The target is a DUF6434 domain-containing protein from Pseudomonadota, possibly represented here by a single domain.

Target sequence: MAFDWHSDPLTRGTPVTPSYKNTQNVRRFMREQCGPTFKFNRPFMAWILNGVPKTMGDVVDEWQRREVTLP

The site combines a helical surface rich in acidic side chains with neighbouring loops. The binder is an antibody Fv.

Starting sequences: VH: QVQLQQSRAELARPGASVKMSCKASGYIFAISNLQWVKQRPGQALEWIGYIFPGKGKIKNNQKFKDKATLTADKSSSTAYMQLSSLTSDDSAVYYCAREYSSRMYWGQGTTLTVSS VL: DIVLTQSPAILSVTPGDSVSLSCRASQSVRYDLHWYQQRSHESPRLLITYMKLRASGIPSRFSGNGSGTDFTLNINSVETEDFGMYFCQQSGYTPYTFGGGTKLEIK

Co-folded model of the target and the binder:
Amino acid sequence: MAFDWHSDPLTRGTPVTPSYKNTQNVRRFMREQCGPTFKFNRPFMAWILNGVPKTMGDVVDEWQRREVTLP
Amino acid sequence: QVQLQQSRAELARPGASVKMSCKASGYIFAISNLQWVKQRPGQALEWIGYIFPGKGKIKNNQKFKDKATLTADKSSSTAYMQLSSLTSDDSAVYYCAREYSSRMYWGQGTTLTVSS
Amino acid sequence: DIVLTQSPAILSVTPGDSVSLSCRASQSVRYDLHWYQQRSHESPRLLITYMKLRASGIPSRFSGNGSGTDFTLNINSVETEDFGMYFCQQSGYTPYTFGGGTKLEIK
Repeated sequence: MAFDWHSDPLTRGTPVTPSYKNTQNVRRFMREQCGPTFKFNRPFMAWILNGVPKTMGDVVDEWQRREVTLP
Repeated sequence: QVQLQQSRAELARPGASVKMSCKASGYIFAISNLQWVKQRPGQALEWIGYIFPGKGKIKNNQKFKDKATLTADKSSSTAYMQLSSLTSDDSAVYYCAREYSSRMYWGQGTTLTVSS
Repeated sequence: DIVLTQSPAILSVTPGDSVSLSCRASQSVRYDLHWYQQRSHESPRLLITYMKLRASGIPSRFSGNGSGTDFTLNINSVETEDFGMYFCQQSGYTPYTFGGGTKLEIK
């Protein structure tokens, strides 16, 4: 019963695991949470898999932190 | 350290409005959801909604859509909740709480008493 | 609205006992279930977030597990400071909702 990053429902509690993939399903979730201007970039994608975020909620929160605090 | 300091207890008459505050310190106010919760004795806690101050995003429990208005002032790091058309059912303790990175910090609560 | 049903309503124990508290959701909330402790006249204190992640500063005697609709908070070797109310909360779908609580009291 593996999690399907392409079609399974995402919530803030969804675990970030080594099976993580940057799918359209994930992009839709991020736009819903962070707004229509959300766009993946290489540094952010690398950070998602570096072991720091435990859930997709952590991913959302970090994006919003970067968006508000970066020059 | 993260702190949420809520405004003092309120006594109000039916039909009035009150506006309570939640002042944040120890973190960047703009980057996290600030939630509001109602607690009456003998009843389950009720989620009112949250505000994301960085973008002014609001999510409301439909039950409270016409009762509670959530706002935030980034310059003072303060969130507000206005309750309108008060009735005795609005008598409760109201909490603000900050959610960020799987952490949750709660204010001390504001007691509202609505009596004639 | 997703209903969270907690059981038992009251749990009477002696310090040193180990206990399990149940929270059942009316539909799946996936991983988005949280446990709070509230002592008399205090604000809620987060114990467990996202089903099983222990919050900062929470003793290891607290643990959580579950699946989608059935969730458990475990307290190994209850200490006198643990008595009070315990609530579950879901954040998978709006409106967020809370369980009715379990009172943990001294026998």

Binder residues carry H: or L: for the heavy or light chain, and target residues have no prefix. Numbering runs sequentially along each chain. All structures and outcomes here come from computation, not from experiment.

Initially, the heavy chain covers the helical surface around Gln33, Cys34 and Asp58 to Val68, while H:Glu99 reaches Arg12. The light chain mainly meets the loop from Pro9 to Pro15. Each variant is built on and compared with the baseline, the best design so far.

The first variant, H:S102T + L:R30Q + L:Y31D, ranks far worse. In the baseline, H:Ser102 hydrogen-bonds to Asp58, L:Arg30 rests against Pro9, and L:Tyr31 covers Gly13 and Pro15. The variant cannot be placed reliably on the target. Trading an aromatic ring for a charge beside proline is a plausible cost, but the three effects cannot be separated.

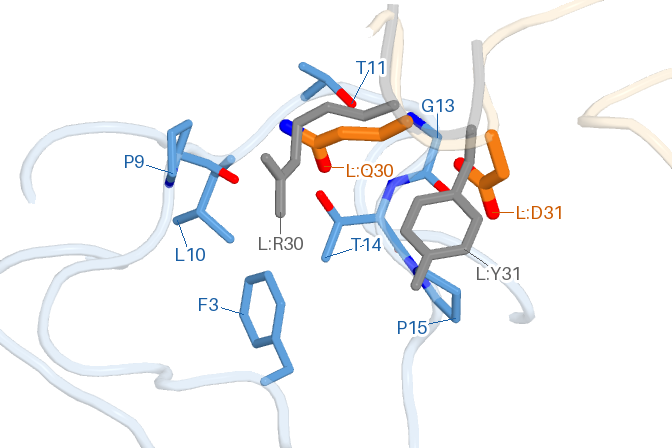
L:Y31D and L:R30Q are overlaid on the baseline pose near Pro9, Gly13 and Pro15, with old side chains gray, new ones orange and target residues blue. Throughout, dashed lines are the polar contacts of just the one model drawn; the discussion ignores those that don't recur across predictions.

H:K55I underperforms in silico. In CDR-H2, H:Lys55 forms a salt bridge with Glu67 and a hydrogen bond to the Cys34 backbone. Isoleucine can make neither and finds no lasting contact here, which probably explains the loss.

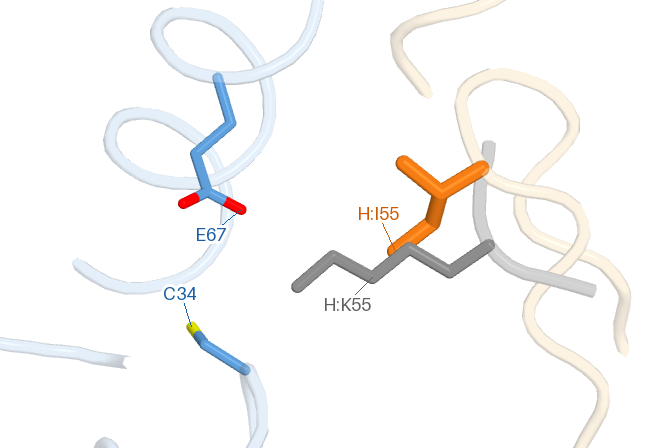
H:K55I is shown with Cys34 and Glu67.

H:Y100R + L:Y93F gives a predicted loss. H:Tyr100 in CDR-H3 lies against Asp61 and Arg65. Arginine adds salt bridges to Asp61 and Glu62 and a bond to the Asp61 backbone, but its charge sits close to Arg65, which may offset them. In CDR-L3, phenylalanine also gives up a faint contact with Thr11.

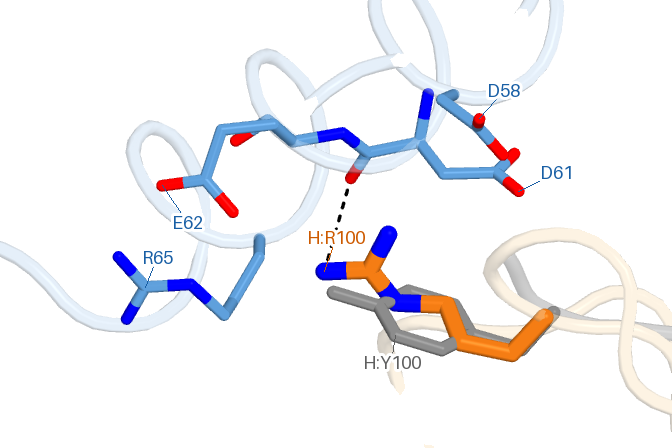
H:Y100R is shown among Asp61, Glu62 and Arg65.

With H:E99N + L:Y50M, the predicted loss is large. Both original residues engage Arg12: H:Glu99 by a salt bridge, and L:Tyr50 in CDR-L2 by hydrogen bonding and packing. No dependable pose emerges, perhaps because the arginine loses its countercharge and its aromatic partner together.

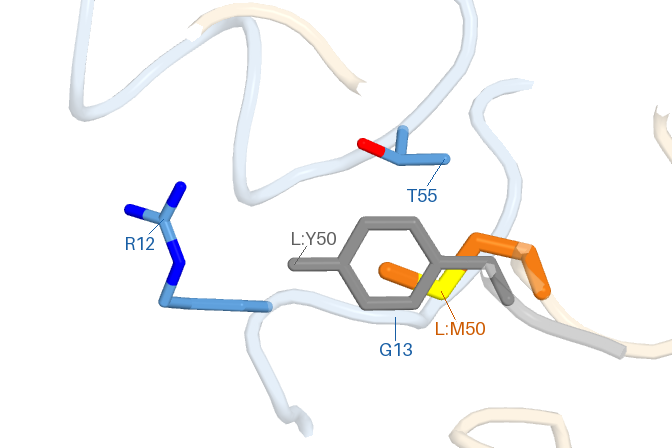
L:Y50M is shown with Arg12, Gly13 and Thr55.

H:Y100L ranks worse. Where tyrosine lies along both Asp61 and Arg65, leucine only grazes Asp61. A flat ring seems to span this helical surface better than a shorter, branched side chain.

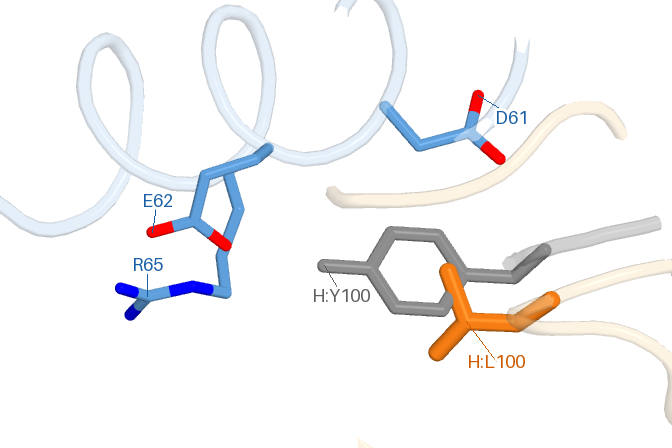
H:Y100L appears beside Asp61, Glu62 and Arg65.

L:L53Y outperforms the starting design in silico and becomes the baseline. This CDR-L2 leucine only brushes Lys54 and Thr55, and tyrosine has no stable contact, so local interactions do not explain the gain. Elsewhere, L:Arg30 gains packing against Thr11, while H:Lys55 gains it against Glu67 and loses its bond to Cys34.

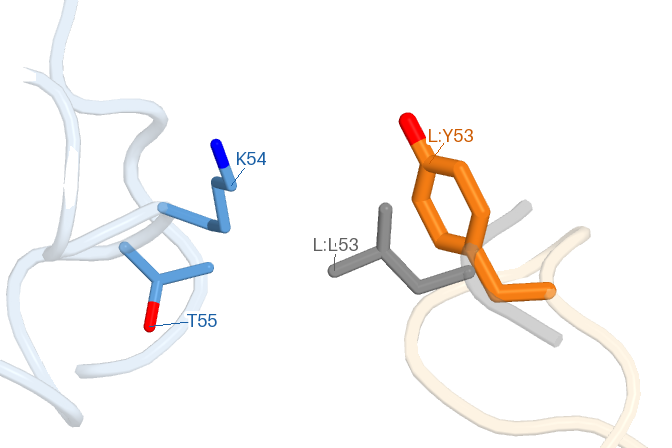
L:L53Y is shown with Lys54 and Thr55.

H:G54F + H:K55I + L:R30L ranks worse. The new CDR-H2 ring settles against Glu67 and Val68, but H:Ile55 loses the lysine's contact with Glu67, and L:Leu30 in CDR-L1 only skims Pro9 and Thr11. Also lost are the contact of H:Phe52 with Val68 and bonds from H:Lys57 and L:Asp32 to the target backbone. Together, these losses may outweigh the added packing.

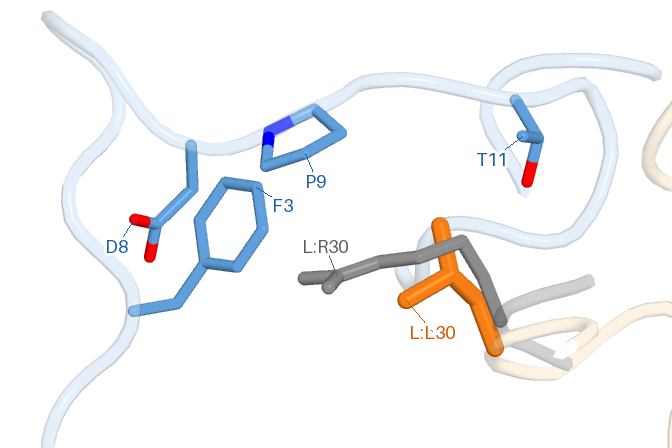
L:R30L is shown near Pro9 and Thr11.

H:I31V + L:Y93V underperforms in silico. In CDR-H1, valine keeps the isoleucine's contacts with Arg65 and Val68, whereas L:Val93 loses the tyrosine's packing against Thr11. That points tentatively to the light-chain mutation.

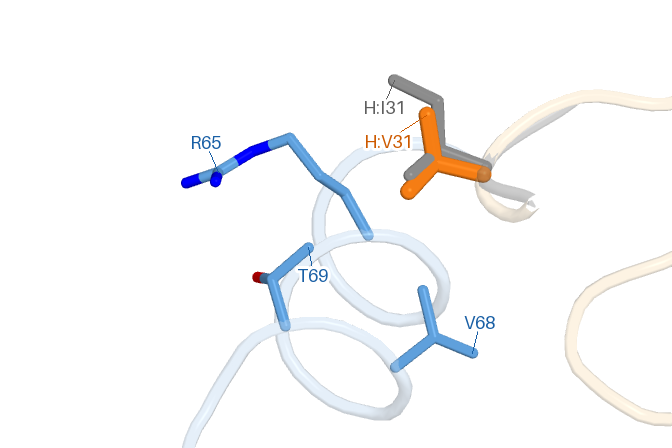
H:I31V appears with Arg65, Val68 and Thr69.

H:G54F + H:S102R + L:R30L brings a predicted gain, and all three mutations are carried forward. H:Phe54 lies against Glu67 and Val68, where glycine offers almost nothing, and L:Leu30 meets Pro9 instead of Thr11. H:Arg102 replaces a marginal serine contact with a salt bridge to Asp58 and packing against Lys54 and Asp58. H:Lys55 and L:Tyr50 regain hydrogen bonds and L:Tyr53 reaches Lys54, although some CDR-H2 contacts disappear.

The same H:G54F + L:R30L pair ranks worse alongside H:K55I. The difference could therefore come from adding arginine beside an acidic residue, from keeping H:Lys55, or from both.

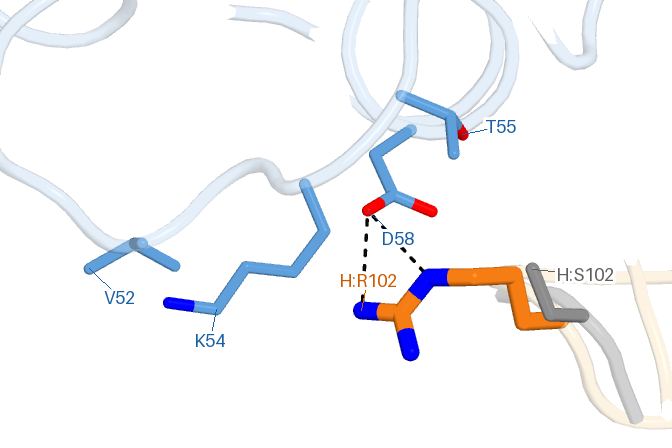
H:S102R is shown with Lys54, Thr55 and Asp58.

H:Y100F ranks about the same and is not adopted. Phenylalanine keeps the contact with Asp61 and adds Arg65. Given the earlier leucine result, the ring appears to matter more than its hydroxyl.

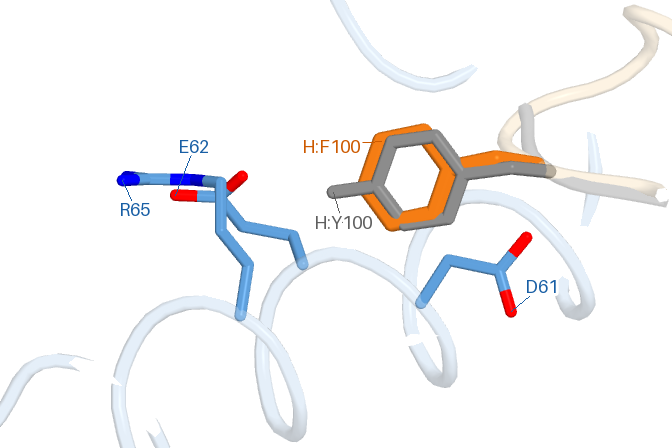
H:Y100F is shown beside Asp61, Glu62 and Arg65.

H:Y100F + L:Y93K leaves the prediction essentially unchanged, so the baseline stays. Phenylalanine behaves as before, and lysine gives up only a glancing contact with Pro9. Elsewhere, L:Tyr53 gains Thr55, while H:Glu99 comes near the like-charged Asp61. L:Tyr93 seems dispensable in this baseline, where it hardly reaches the target.

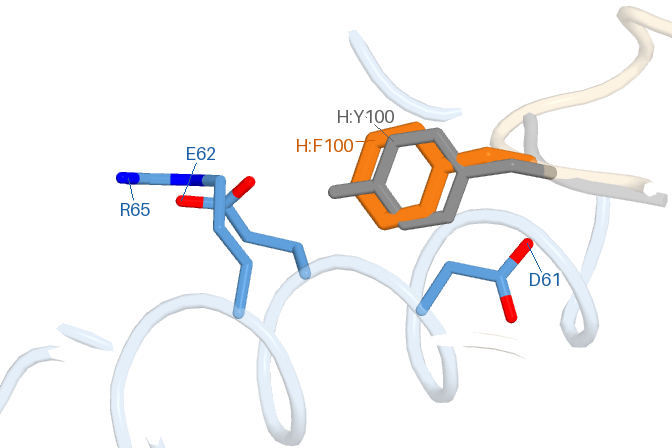
H:Y100F from this pair appears with Asp61, Glu62 and Arg65.

H:F52R + H:K55I ranks better and becomes the baseline. H:Arg52 exchanges the ring's packing against Gln64 for a hydrogen bond to Gln33. H:Ile55 gives up the lysine's polar bonds but now rests on Cys34. Nearby, H:Phe54 gains Cys34, H:Ile28 gains Val68, and H:Ile31 gains Gln64.

H:K55I alone is a predicted loss in the starting design, so context seems to matter. With H:Arg52 and H:Phe54 present, broader nonpolar packing may repay the missing salt bridge.

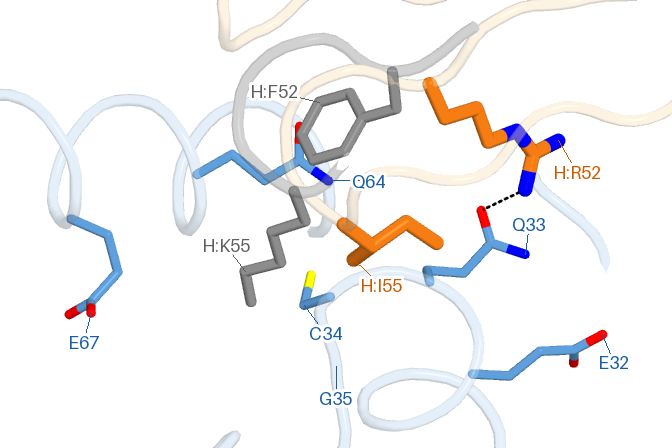
H:F52R and H:K55I are shown with Gln33, Cys34, Gln64 and Glu67.

L:G92A makes no appreciable difference in silico and is set aside. Glycine and alanine both just brush Thr11, so the extra methyl group apparently finds little to do.

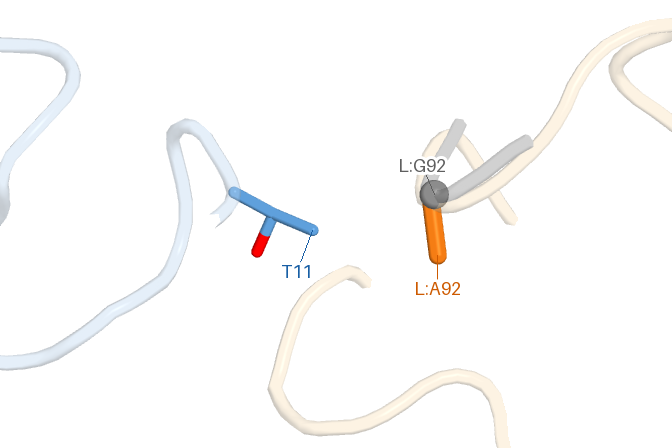
L:G92A is shown beside Thr11.

H:I31V + H:S101Y ranks level with the baseline, which is retained. Valine holds Gln64 and Val68 but loses Arg65. H:Tyr101 preserves the serine's backbone hydrogen bond to Asp61, lies across Asp58, Asp61 and Glu62, and hydrogen-bonds to Glu62. Meanwhile, L:Tyr50 loses its bond to Arg12, so gains and losses may cancel.

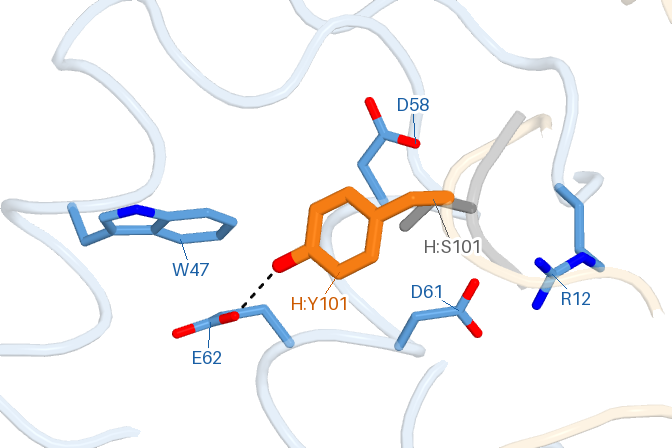
H:S101Y from this pair is shown with Arg12, Asp58, Asp61 and Glu62.

H:S101Y alone yields neither a predicted gain nor a loss and is not kept. The same new contacts form, and the same bond to Arg12 disappears. This ties the trade to the tyrosine and suggests that H:I31V is nearly neutral here. Extra contacts at one position need not improve the whole interface.

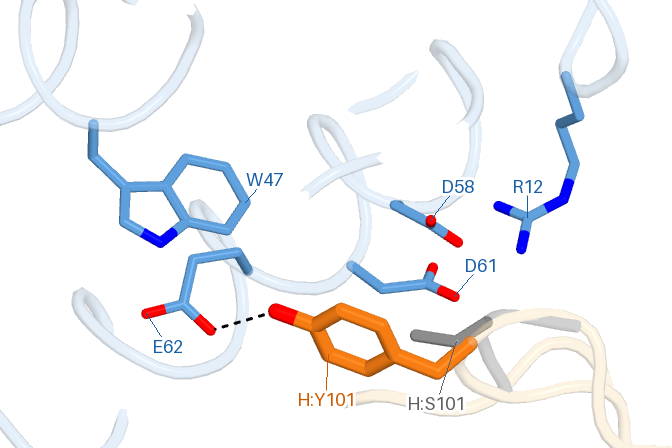
H:S101Y appears among Arg12, Trp47, Asp58, Asp61 and Glu62.

H:F54L + H:R102S + L:Y53L underperforms by a wide margin in silico. H:Phe54 spans Cys34, Trp63, Gln64, Glu67 and Val68, whereas leucine reaches only Gln64 and Val68. Serine hydrogen-bonds to Asp58 without the salt bridge, and L:Leu53 scarcely reaches Lys54. Shrinking all three side chains probably costs more than a new salt bridge from H:Lys57 to Glu32 returns.

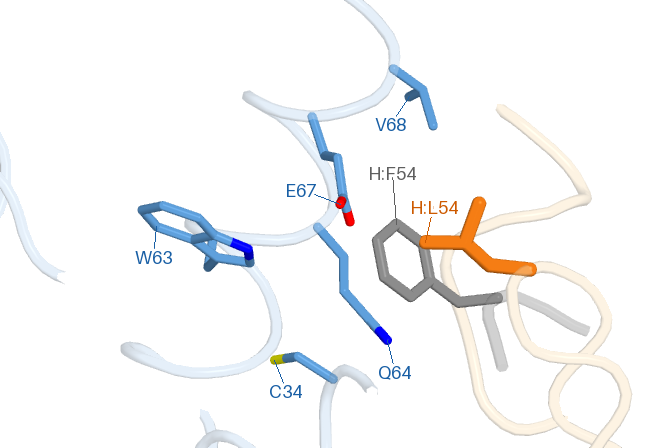
H:F54L is shown with Cys34, Trp63, Gln64, Glu67 and Val68.

For H:F54Y + L:Y53N + L:G92D, the result is a large predicted loss. H:Tyr54 keeps most of the phenylalanine's contacts but loses Trp63, and H:Arg52 no longer bonds to Gln33. L:Asn53 loses firm contact with Lys54, while L:Asp92 adds a charge that merely grazes Thr11. The hydroxyl may suit the patch near Trp63 poorly, though no mutation is isolated.

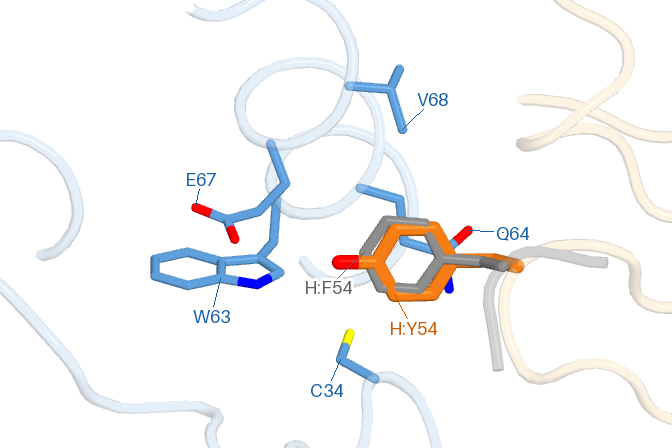
H:F54Y appears with Cys34, Trp63, Gln64, Glu67 and Val68.

H:E99D + L:Y53K ranks far worse. No trustworthy pose is available, so only the old contacts offer clues. Aspartate may be too short to preserve the glutamate's salt bridge with Arg12, and lysine would put a positive charge where tyrosine leans on Lys54.

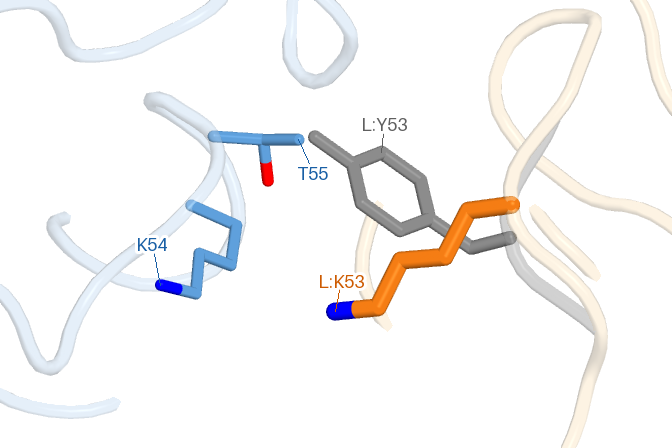
L:Y53K is overlaid on the baseline pose beside Lys54 and Thr55.

The best design overall carries H:F52R + H:G54F + H:K55I + H:S102R + L:R30L + L:L53Y. It ranks far better than the start, and its interface is modelled with confidence.

Final sequences: VH: QVQLQQSRAELARPGASVKMSCKASGYIFAISNLQWVKQRPGQALEWIGYIRPFIGKIKNNQKFKDKATLTADKSSSTAYMQLSSLTSDDSAVYYCAREYSRRMYWGQGTTLTVSS VL: DIVLTQSPAILSVTPGDSVSLSCRASQSVLYDLHWYQQRSHESPRLLITYMKYRASGIPSRFSGNGSGTDFTLNINSVETEDFGMYFCQQSGYTPYTFGGGTKLEIK

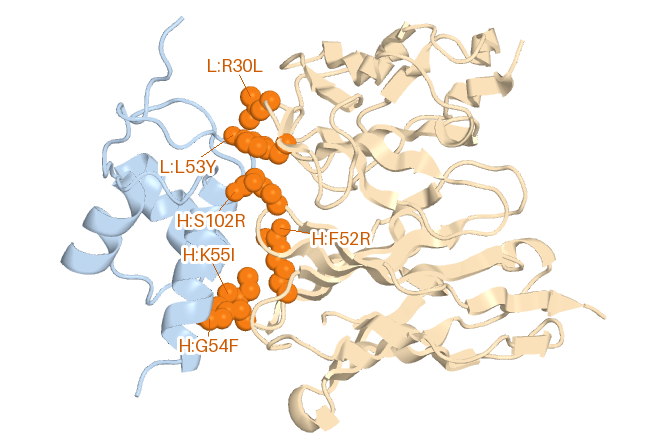
The whole final complex shows the target in pale blue and the binder in pale orange, with mutated side chains as orange spheres.

Against this target, the predictions favor nonpolar cover over Cys34, Trp63, Gln64 and Val68. H:Phe54 is central, supported by H:Ile28, H:Ile31 and H:Ile55, with H:Arg52 bonding to Gln33. Along the acidic helix, they favor a long positive side chain at H:102 facing Asp58, an aromatic ring at H:100, and the backbone bond from H:101 to Asp61. At the loops, they favor keeping H:Glu99 and L:Tyr50 around Arg12, L:Tyr31 over Gly13 to Pro15, and L:Asp32 bonded to Thr11 and Gly13, along with tyrosine at L:53 near Lys54.

The predictions discourage leucine at H:100, and isoleucine at H:55 without its reshaped neighbours. The largest predicted losses accompany changes to the partners of Arg12, to L:Tyr31, or to H:Phe54 and L:Tyr53, although all come from combined mutations. Tyrosine at H:101 and alanine at L:92 add bulk with no predicted benefit.